# A helical minibinder on the strands and loops of an MmcQ/YjbR protein

The binder covered a patch of β-strands and bordering loops on an MmcQ/YjbR family DNA-binding protein from Xanthomonadales. Aromatic and other nonpolar side chains filled the middle of this surface, and lysines and arginines lined its edges. All structures and changes in binding described here were computed, not measured.

Target sequence: MDTTALKKFCRAYPGAEETLHAAPSNILVYSVGGKFFAYFKTSEPERWRFSFRSDAERFLELTGIPGIKPARFMGRHHWVTVVDVRQMPADYLRELVDWSYRRALGNLSRKRQAEVLREAGAAVRERLTPVAPPKARPRLLTHSRPAHRAGGRS

Starting binder, 80 residues: SRVEAVYQHSARKEAEYQSLRREYRRNKRAGSRAGKARAAEAASRMGQVRMIENVLAEDLTDEELAVYRRRLRAWKRENR

Co-folded model of the target and the binder:
Amino acid sequence: MDTTALKKFCRAYPGAEETLHAAPSNILVYSVGGKFFAYFKTSEPERWRFSFRSDAERFLELTGIPGIKPARFMGRHHWVTVVDVRQMPADYLRELVDWSYRRALGNLSRKRQAEVLREAGAAVRERLTPVAPPKARPRLLTHSRPAHRAGGRS
Amino acid sequence: SRVEAVYQHSARKEAEYQSLRREYRRNKRAGSRAGKARAAEAASRMGQVRMIENVLAEDLTDEELAVYRRRLRAWKRENR
Repeated sequence: MDTTALKKFCRAYPGAEETLHAAPSNILVYSVGGKFFAYFKTSEPERWRFSFRSDAERFLELTGIPGIKPARFMGRHHWVTVVDVRQMPADYLRELVDWSYRRALGNLSRKRQAEVLREAGAAVRERLTPVAPPKARPRLLTHSRPAHRAGGRS
Repeated sequence: SRVEAVYQHSARKEAEYQSLRREYRRNKRAGSRAGKARAAEAASRMGQVRMIENVLAEDLTDEELAVYRRRLRAWKRENR
């Protein structure tokens, strides 16, 4: 998939907004309800490198591939950067961007999610089912005991 | 300069963040169901502002980034 096709794909998501931040930042951002789900770099070096969010397991798999790296400053949120999108299988890249979009939808209220998807058909609604944000896990214990016991084993 | 332009953009976003944080605290303190909802929205917007700042700075060189971070920290101290 080339850059032109990928821009069209990103714009076609329900409620998608495309925002250009020109020089000096030089990024083209795709968002839904104000939540970023993908962006391009629009200038050298690495012009048209493409970034999106993945789940934690997928992040580890992807960043082990030559030409795919953690997005600068956003790796802790599992954002990845693909330097050349033409090197990725097109169907696989679409699946990855779908997940990033669904994750961004999951950051919206259920009312806003419904509004964004209101005019989508049943197949599209099923494909683009929002992904809920992960819950933080307590790190107060070294074993599976409930987190709030004073003096719990660590 | 490139660093100056990115810094000015980020300073405007940081002002927005600080406004959102005041809104968050005000609504959290209120404790009502409506207040909890407004606080949650403010917190979501605060996270978005941080992401924008990171993305706007993504292409700075390491040298430029050091200058940028120093300037932005100074701005934060003066505007808190």

The binder's helix 2 lay across the patch, setting M51, I52 and V55 against a floor of target I27, F36, Y39, M74 and W79. At one edge, binder S44 and Q48 met target G34 and K35. At the other, binder E58, D59 and D62 formed salt bridges with a basic cluster of target K41, R49 and R72. Helix 1 leaned on target P24, and helix 3 on target F73.

## Helix 2 and its flanks

The first variant combined two swaps in the binder, E41→R in helix 2 and R69→P in helix 3. The old residues had only grazed target R112 and F73, respectively. The pair ranked worse than the start. Neither new residue held a lasting contact, and the backbone of binder E58 lost its hydrogen bond to target R72. Proline may have disturbed helix 3, although its effect could not be separated from the arginine's.

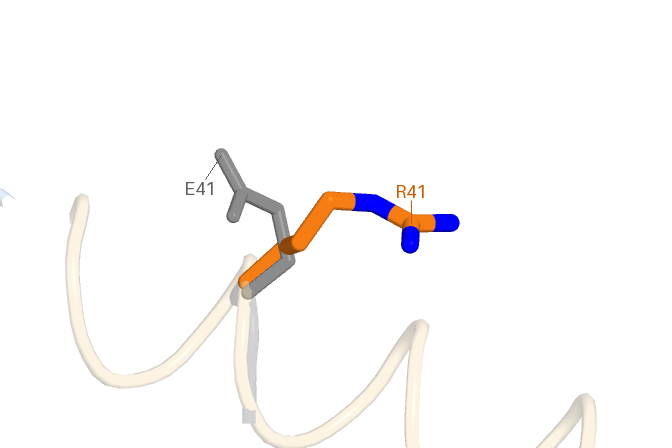
E41→R, with the old binder laid onto the new pose, the old side chain gray and the new one orange; target residues, blue in other close-ups, are too distant to be drawn. Dashes in these pictures mark polar contacts in a single prediction; the discussion ignores those that don't recur across predictions.

N54→W and A57→F both fell in helix 2, where N54 had rested against target F73 and M74, and A57 had brushed target R72 and F73. This variant ranked far worse, and it could not be placed reliably on the target. The large rings may have crowded this target loop, but neither could be blamed alone.

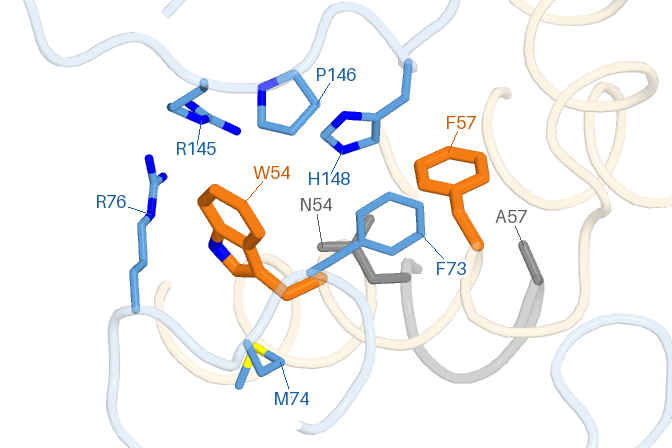
N54→W and A57→F, with target residues including F73, M74 and R76.

L56→N came with L60→D. Binder L56 had lain against target S25, while L60, in the loop after helix 2, had hydrogen-bonded through its backbone to target R72. The result ranked far worse than the start. No trustworthy arrangement of the complex emerged, perhaps because losing both leucines removed nonpolar packing that held the helix end and loop in shape.

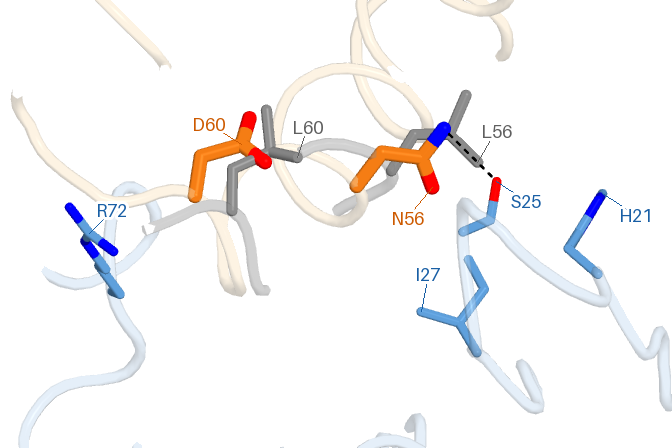
L56→N and L60→D, with target H21, S25, I27 and R72.

N54→Y changed only the asparagine that had rested on target F73 and M74. It ranked worse. The tyrosine stayed against M74 but left F73, so its larger, hydroxyl-tipped side chain may have fitted awkwardly in this version of the interface.

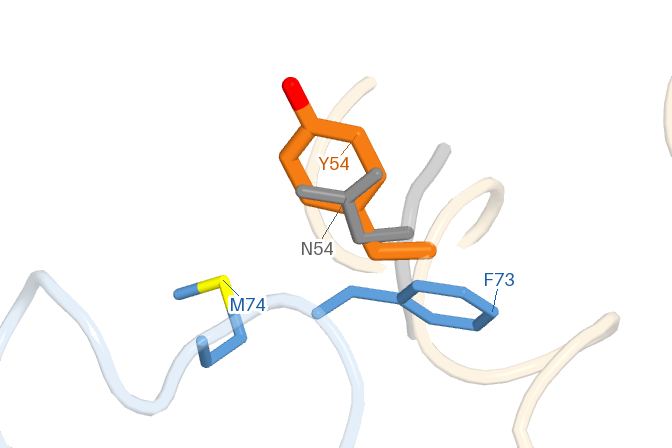
N54→Y beside target F73 and M74.

V55→I added a carbon to a helix 2 side chain seated on target I27 and Y39. The variant ranked better and became the best design so far. Isoleucine kept those contacts and also reached target M74, while binder Q48 gained contact with target K35 and a hydrogen bond to the backbone of target F36. The longer side chain probably filled the nonpolar floor more completely.

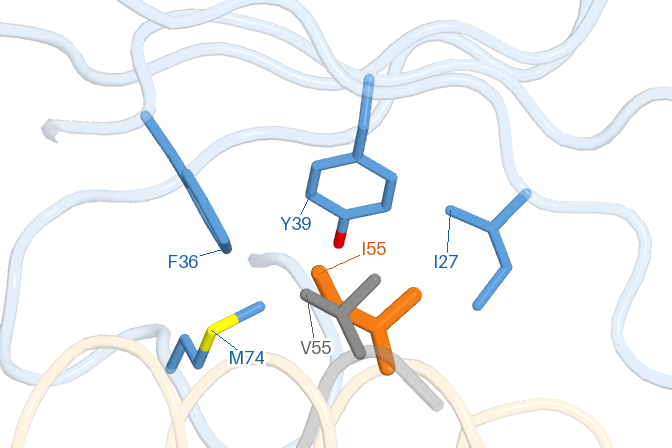
V55→I among target I27, F36, Y39 and M74.

## Polar contacts along helix 2 and the following loop

With I55 carried forward, E58→D shortened an acid at the end of helix 2. The glutamate had lain against target Y39 and R72, with a hydrogen bond to Y39, a backbone hydrogen bond to R72 and a salt bridge to target R49. Aspartate ranked worse. It kept the bonds to R49 and R72 and touched target I27, but it lost Y39, and binder D59 lost its own bridge to R49. Since the charge was unchanged, glutamate's reach was probably what mattered.

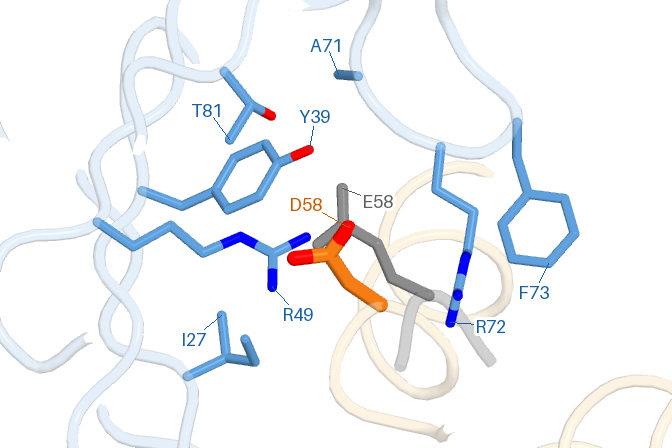
E58→D, with target residues including I27, Y39, R49 and R72.

Earlier in helix 2, Q48→D replaced a glutamine that had touched target G34, K35 and F36 and hydrogen-bonded to the F36 backbone. The ranking was about the same, and Q48 was retained. Aspartate touched only K35, forming a salt bridge with it, and binder L56 picked up target H21. The new charge pair may have roughly repaid the lost contacts.

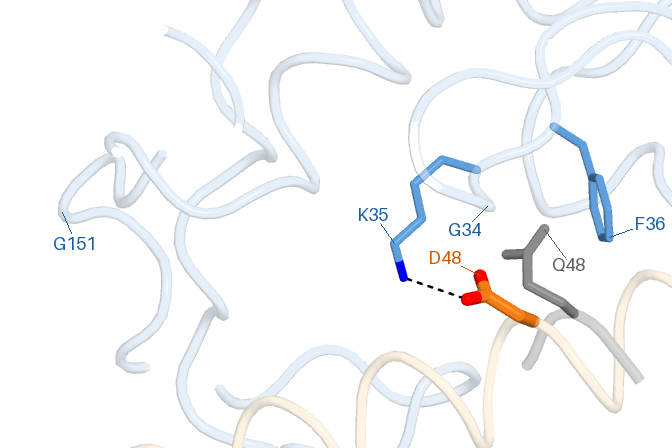
Q48→D, with target G34, K35, F36 and G151.

N54→D was paired with D59→K. Binder N54 had sat against target F73 and M74, while the loop residue D59 had formed salt bridges with target K41 and R49, close to the like charge of target E46. Together the swaps ranked far worse. New salt bridges did form, from D54 to target R76 and from K59 to target E46, and K59 also hydrogen-bonded to the backbone of target S25. However, the old bridges from position 59 were gone, as was binder Q48's hydrogen bond to target F36. A lysine facing the basic cluster was a plausible liability, though it was never tested alone.

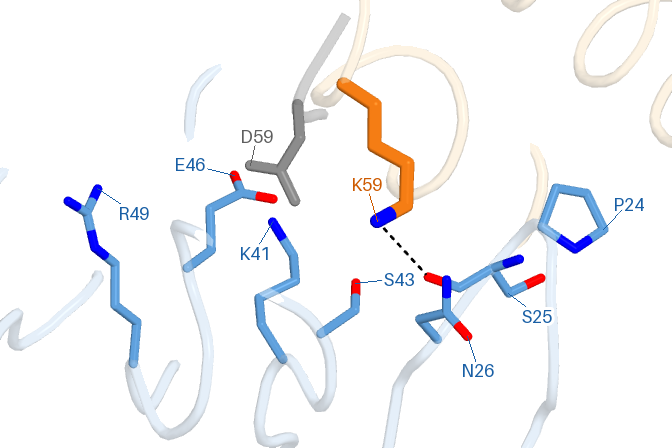
D59→K, with target residues including S25, K41, E46 and R49.

S44→Y and L65→E altered opposite edges of the site. Binder S44, in helix 2, had hydrogen-bonded to target K35, and L65, in helix 3, had leaned on target F73. This combination ranked far worse and left the binder's position uncertain. Tyrosine may have been too bulky, or glutamate unsuited to the face of an aromatic ring, or both.

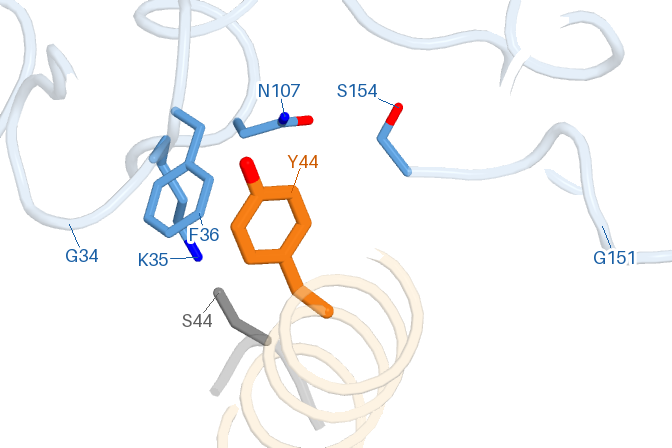
S44→Y, with target residues including G34, K35 and F36.

In the binder's loop, D62→W removed an acid that had been paired with target R72. It ranked worse than the best design so far. Tryptophan found no stable partner, and binder Q48 lost its hydrogen bond to target F36. The cost may have come from the missing salt bridge or from fitting a large ring into the loop.

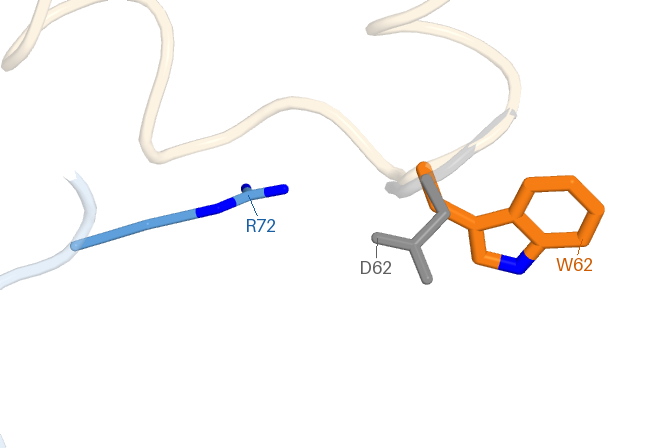
D62→W beside target R72.

L60→T changed the loop residue whose backbone had hydrogen-bonded to target R72. Threonine ranked worse. It merely brushed R72, and although binder E58 gained a hydrogen bond to the R72 backbone, binder Q48 lost its contact with target K35 and its bond to target F36. The leucine side chain probably helped to position the loop, which would explain how a side-chain swap could undo a backbone bond.

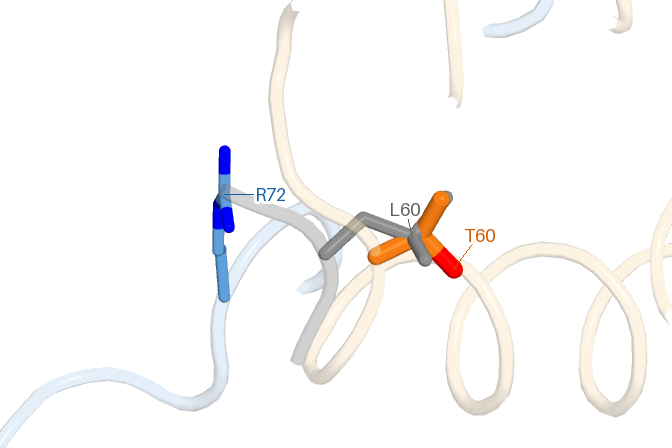
L60→T beside target R72.

## The target loops around G34 and S25

S44→L replaced the serine that had hydrogen-bonded to target K35. This variant ranked better, so L44 joined I55 in the best design so far. Leucine settled against target G34 and K35, where binder Q48 gave up its packing. Binder I52 gained target I27, and binder H9 replaced A5 against target P24. A glycine and the hydrocarbon stem of a lysine offer surface that leucine can cover, which apparently outweighed an exposed hydrogen bond.

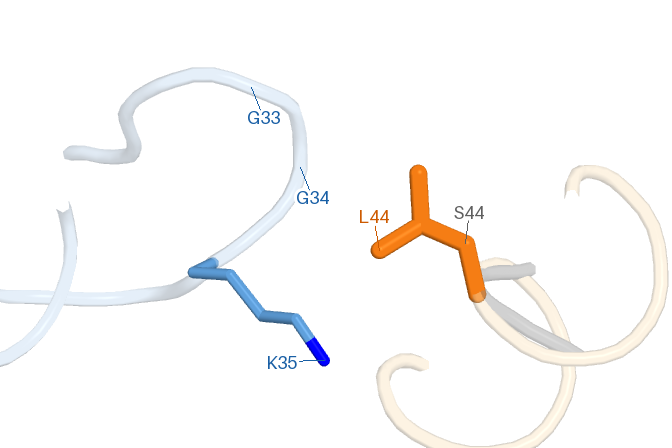
S44→L, with the old binder laid onto the new pose, beside target G33, G34 and K35.

L56→T and D62→G changed the leucine against target S25 and the aspartate paired with target R72. The pair ranked better, and both swaps were carried forward. Threonine touched target P24 and S25 and hydrogen-bonded to S25, while glycine made no lasting contact. Binder D59 gained target P45 but lost its bridge to target K41. A small hydroxyl-bearing side chain may have suited the serine's loop, and glycine may have eased the binder's turn, but neither could be credited alone. The salt bridge from position 62 was evidently dispensable in this combination.

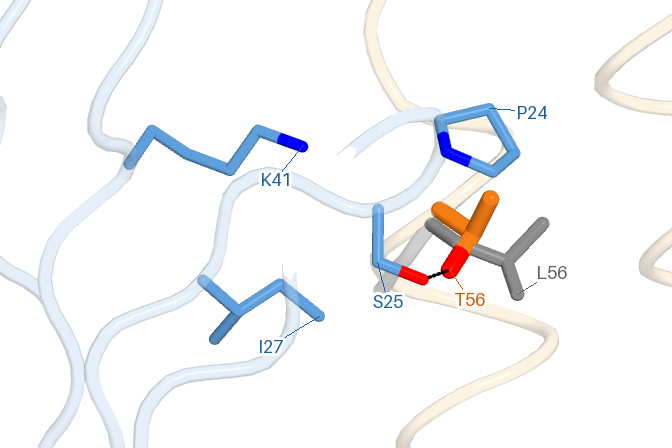
L56→T, with target P24, S25, I27 and K41.

## Helix 2 near target F73

N54→F replaced an asparagine that by then rested only on target F73. The variant ranked about level with the best design so far and was not kept. Phenylalanine lay against target M74 instead, while binder D59 traded target P45 for a salt bridge to target K41 and a hydrogen bond to target S43. Gains and losses may have cancelled. The contrast with tyrosine could reflect either the missing hydroxyl or the swaps adopted in between.

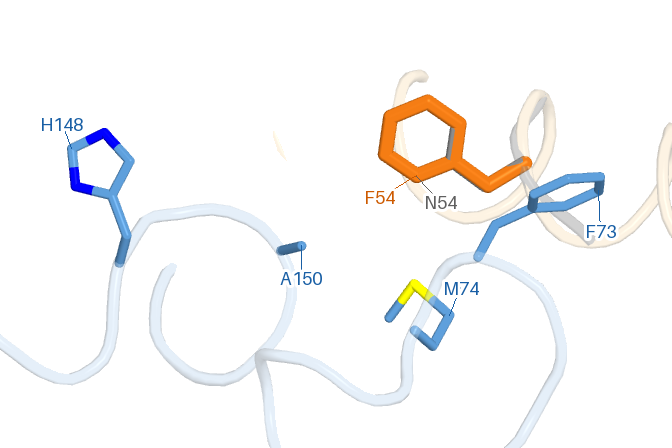
N54→F, with target F73, M74, H148 and A150.

A57→G removed a methyl group that had only skimmed target F73. It ranked far worse. The binder shifted, losing the hydrogen bonds from its I55 backbone to target K41 and from E58 to target Y39, along with D59's contact with target P45. Glycine favors helices much less than alanine does, so it probably loosened the end of helix 2 that presented these residues.

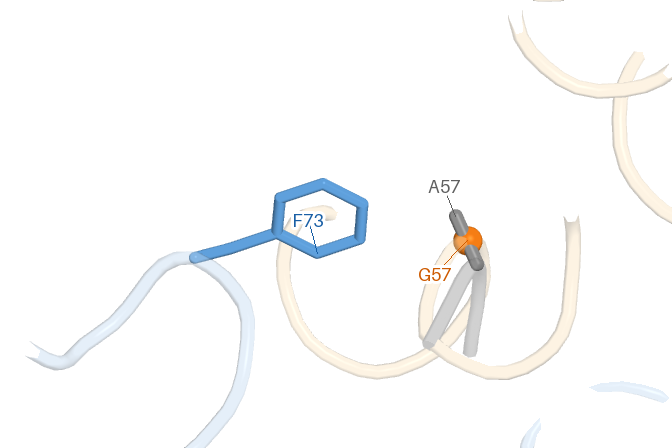
A57→G beside target F73.

E53→M changed a helix 2 residue with no persistent target contact. The ranking hardly moved, and E53 stayed. Methionine likewise found no partner, although binder L65 gained contact with target F73. Position 53 probably contributed little to the interface.

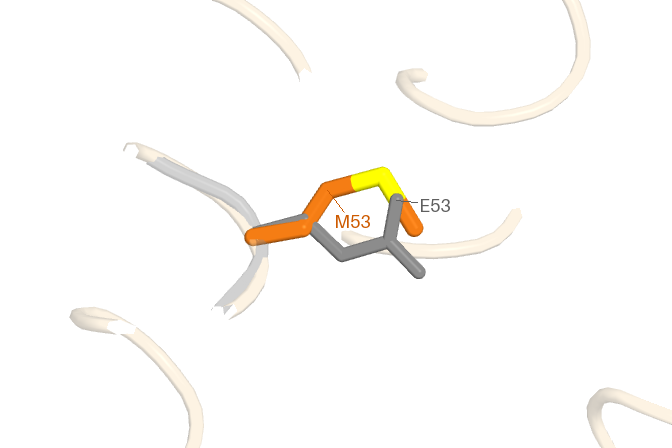
E53→M, with no target residue near enough to be drawn.

## The whole interface

The best design overall carried S44→L, V55→I, L56→T and D62→G. It ranked far better than the start, and its interface was predicted with confidence.

Final binder: SRVEAVYQHSARKEAEYQSLRREYRRNKRAGSRAGKARAAEAALRMGQVRMIENITAEDLTGEELAVYRRRLRAWKRENR

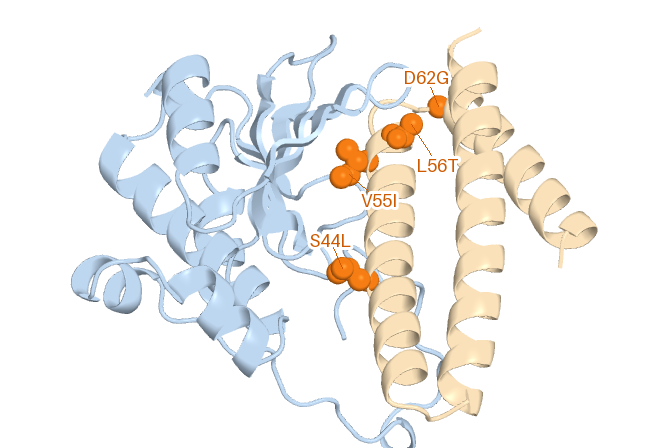
The final complex, with the target pale blue, the binder pale orange and the side chains that differ from the start shown as orange spheres.

The predictions favored a nonpolar stripe along binder helix 2: leucine at 44 against target G34 and K35, M51 and I52 over target F36 and its neighbors, and isoleucine at 55 on target I27 and Y39. Positions 51 and 52 were never varied, so their role was inferred from contacts alone. Binder position 48 accepted glutamine or aspartate, and threonine at 56, bonded to target S25, was favored in company with glycine at 62.

At the target's basic edge, the predictions favored the binder's full-length glutamate at 58, with alanine at 57 and leucine at 60 apparently supporting the local shape. Binder D59 kept its bridge to target R49, suggesting that an acid suited that position too. The swaps to avoid were glycine at 57, a shorter acid at 58, threonine at 60, tryptophan at 62 and tyrosine at 54, where no replacement improved on asparagine. Paired swaps cast less certain doubt on a ring at 44 or 57, a positive charge at 59, and glutamate at 65 or proline at 69 in helix 3.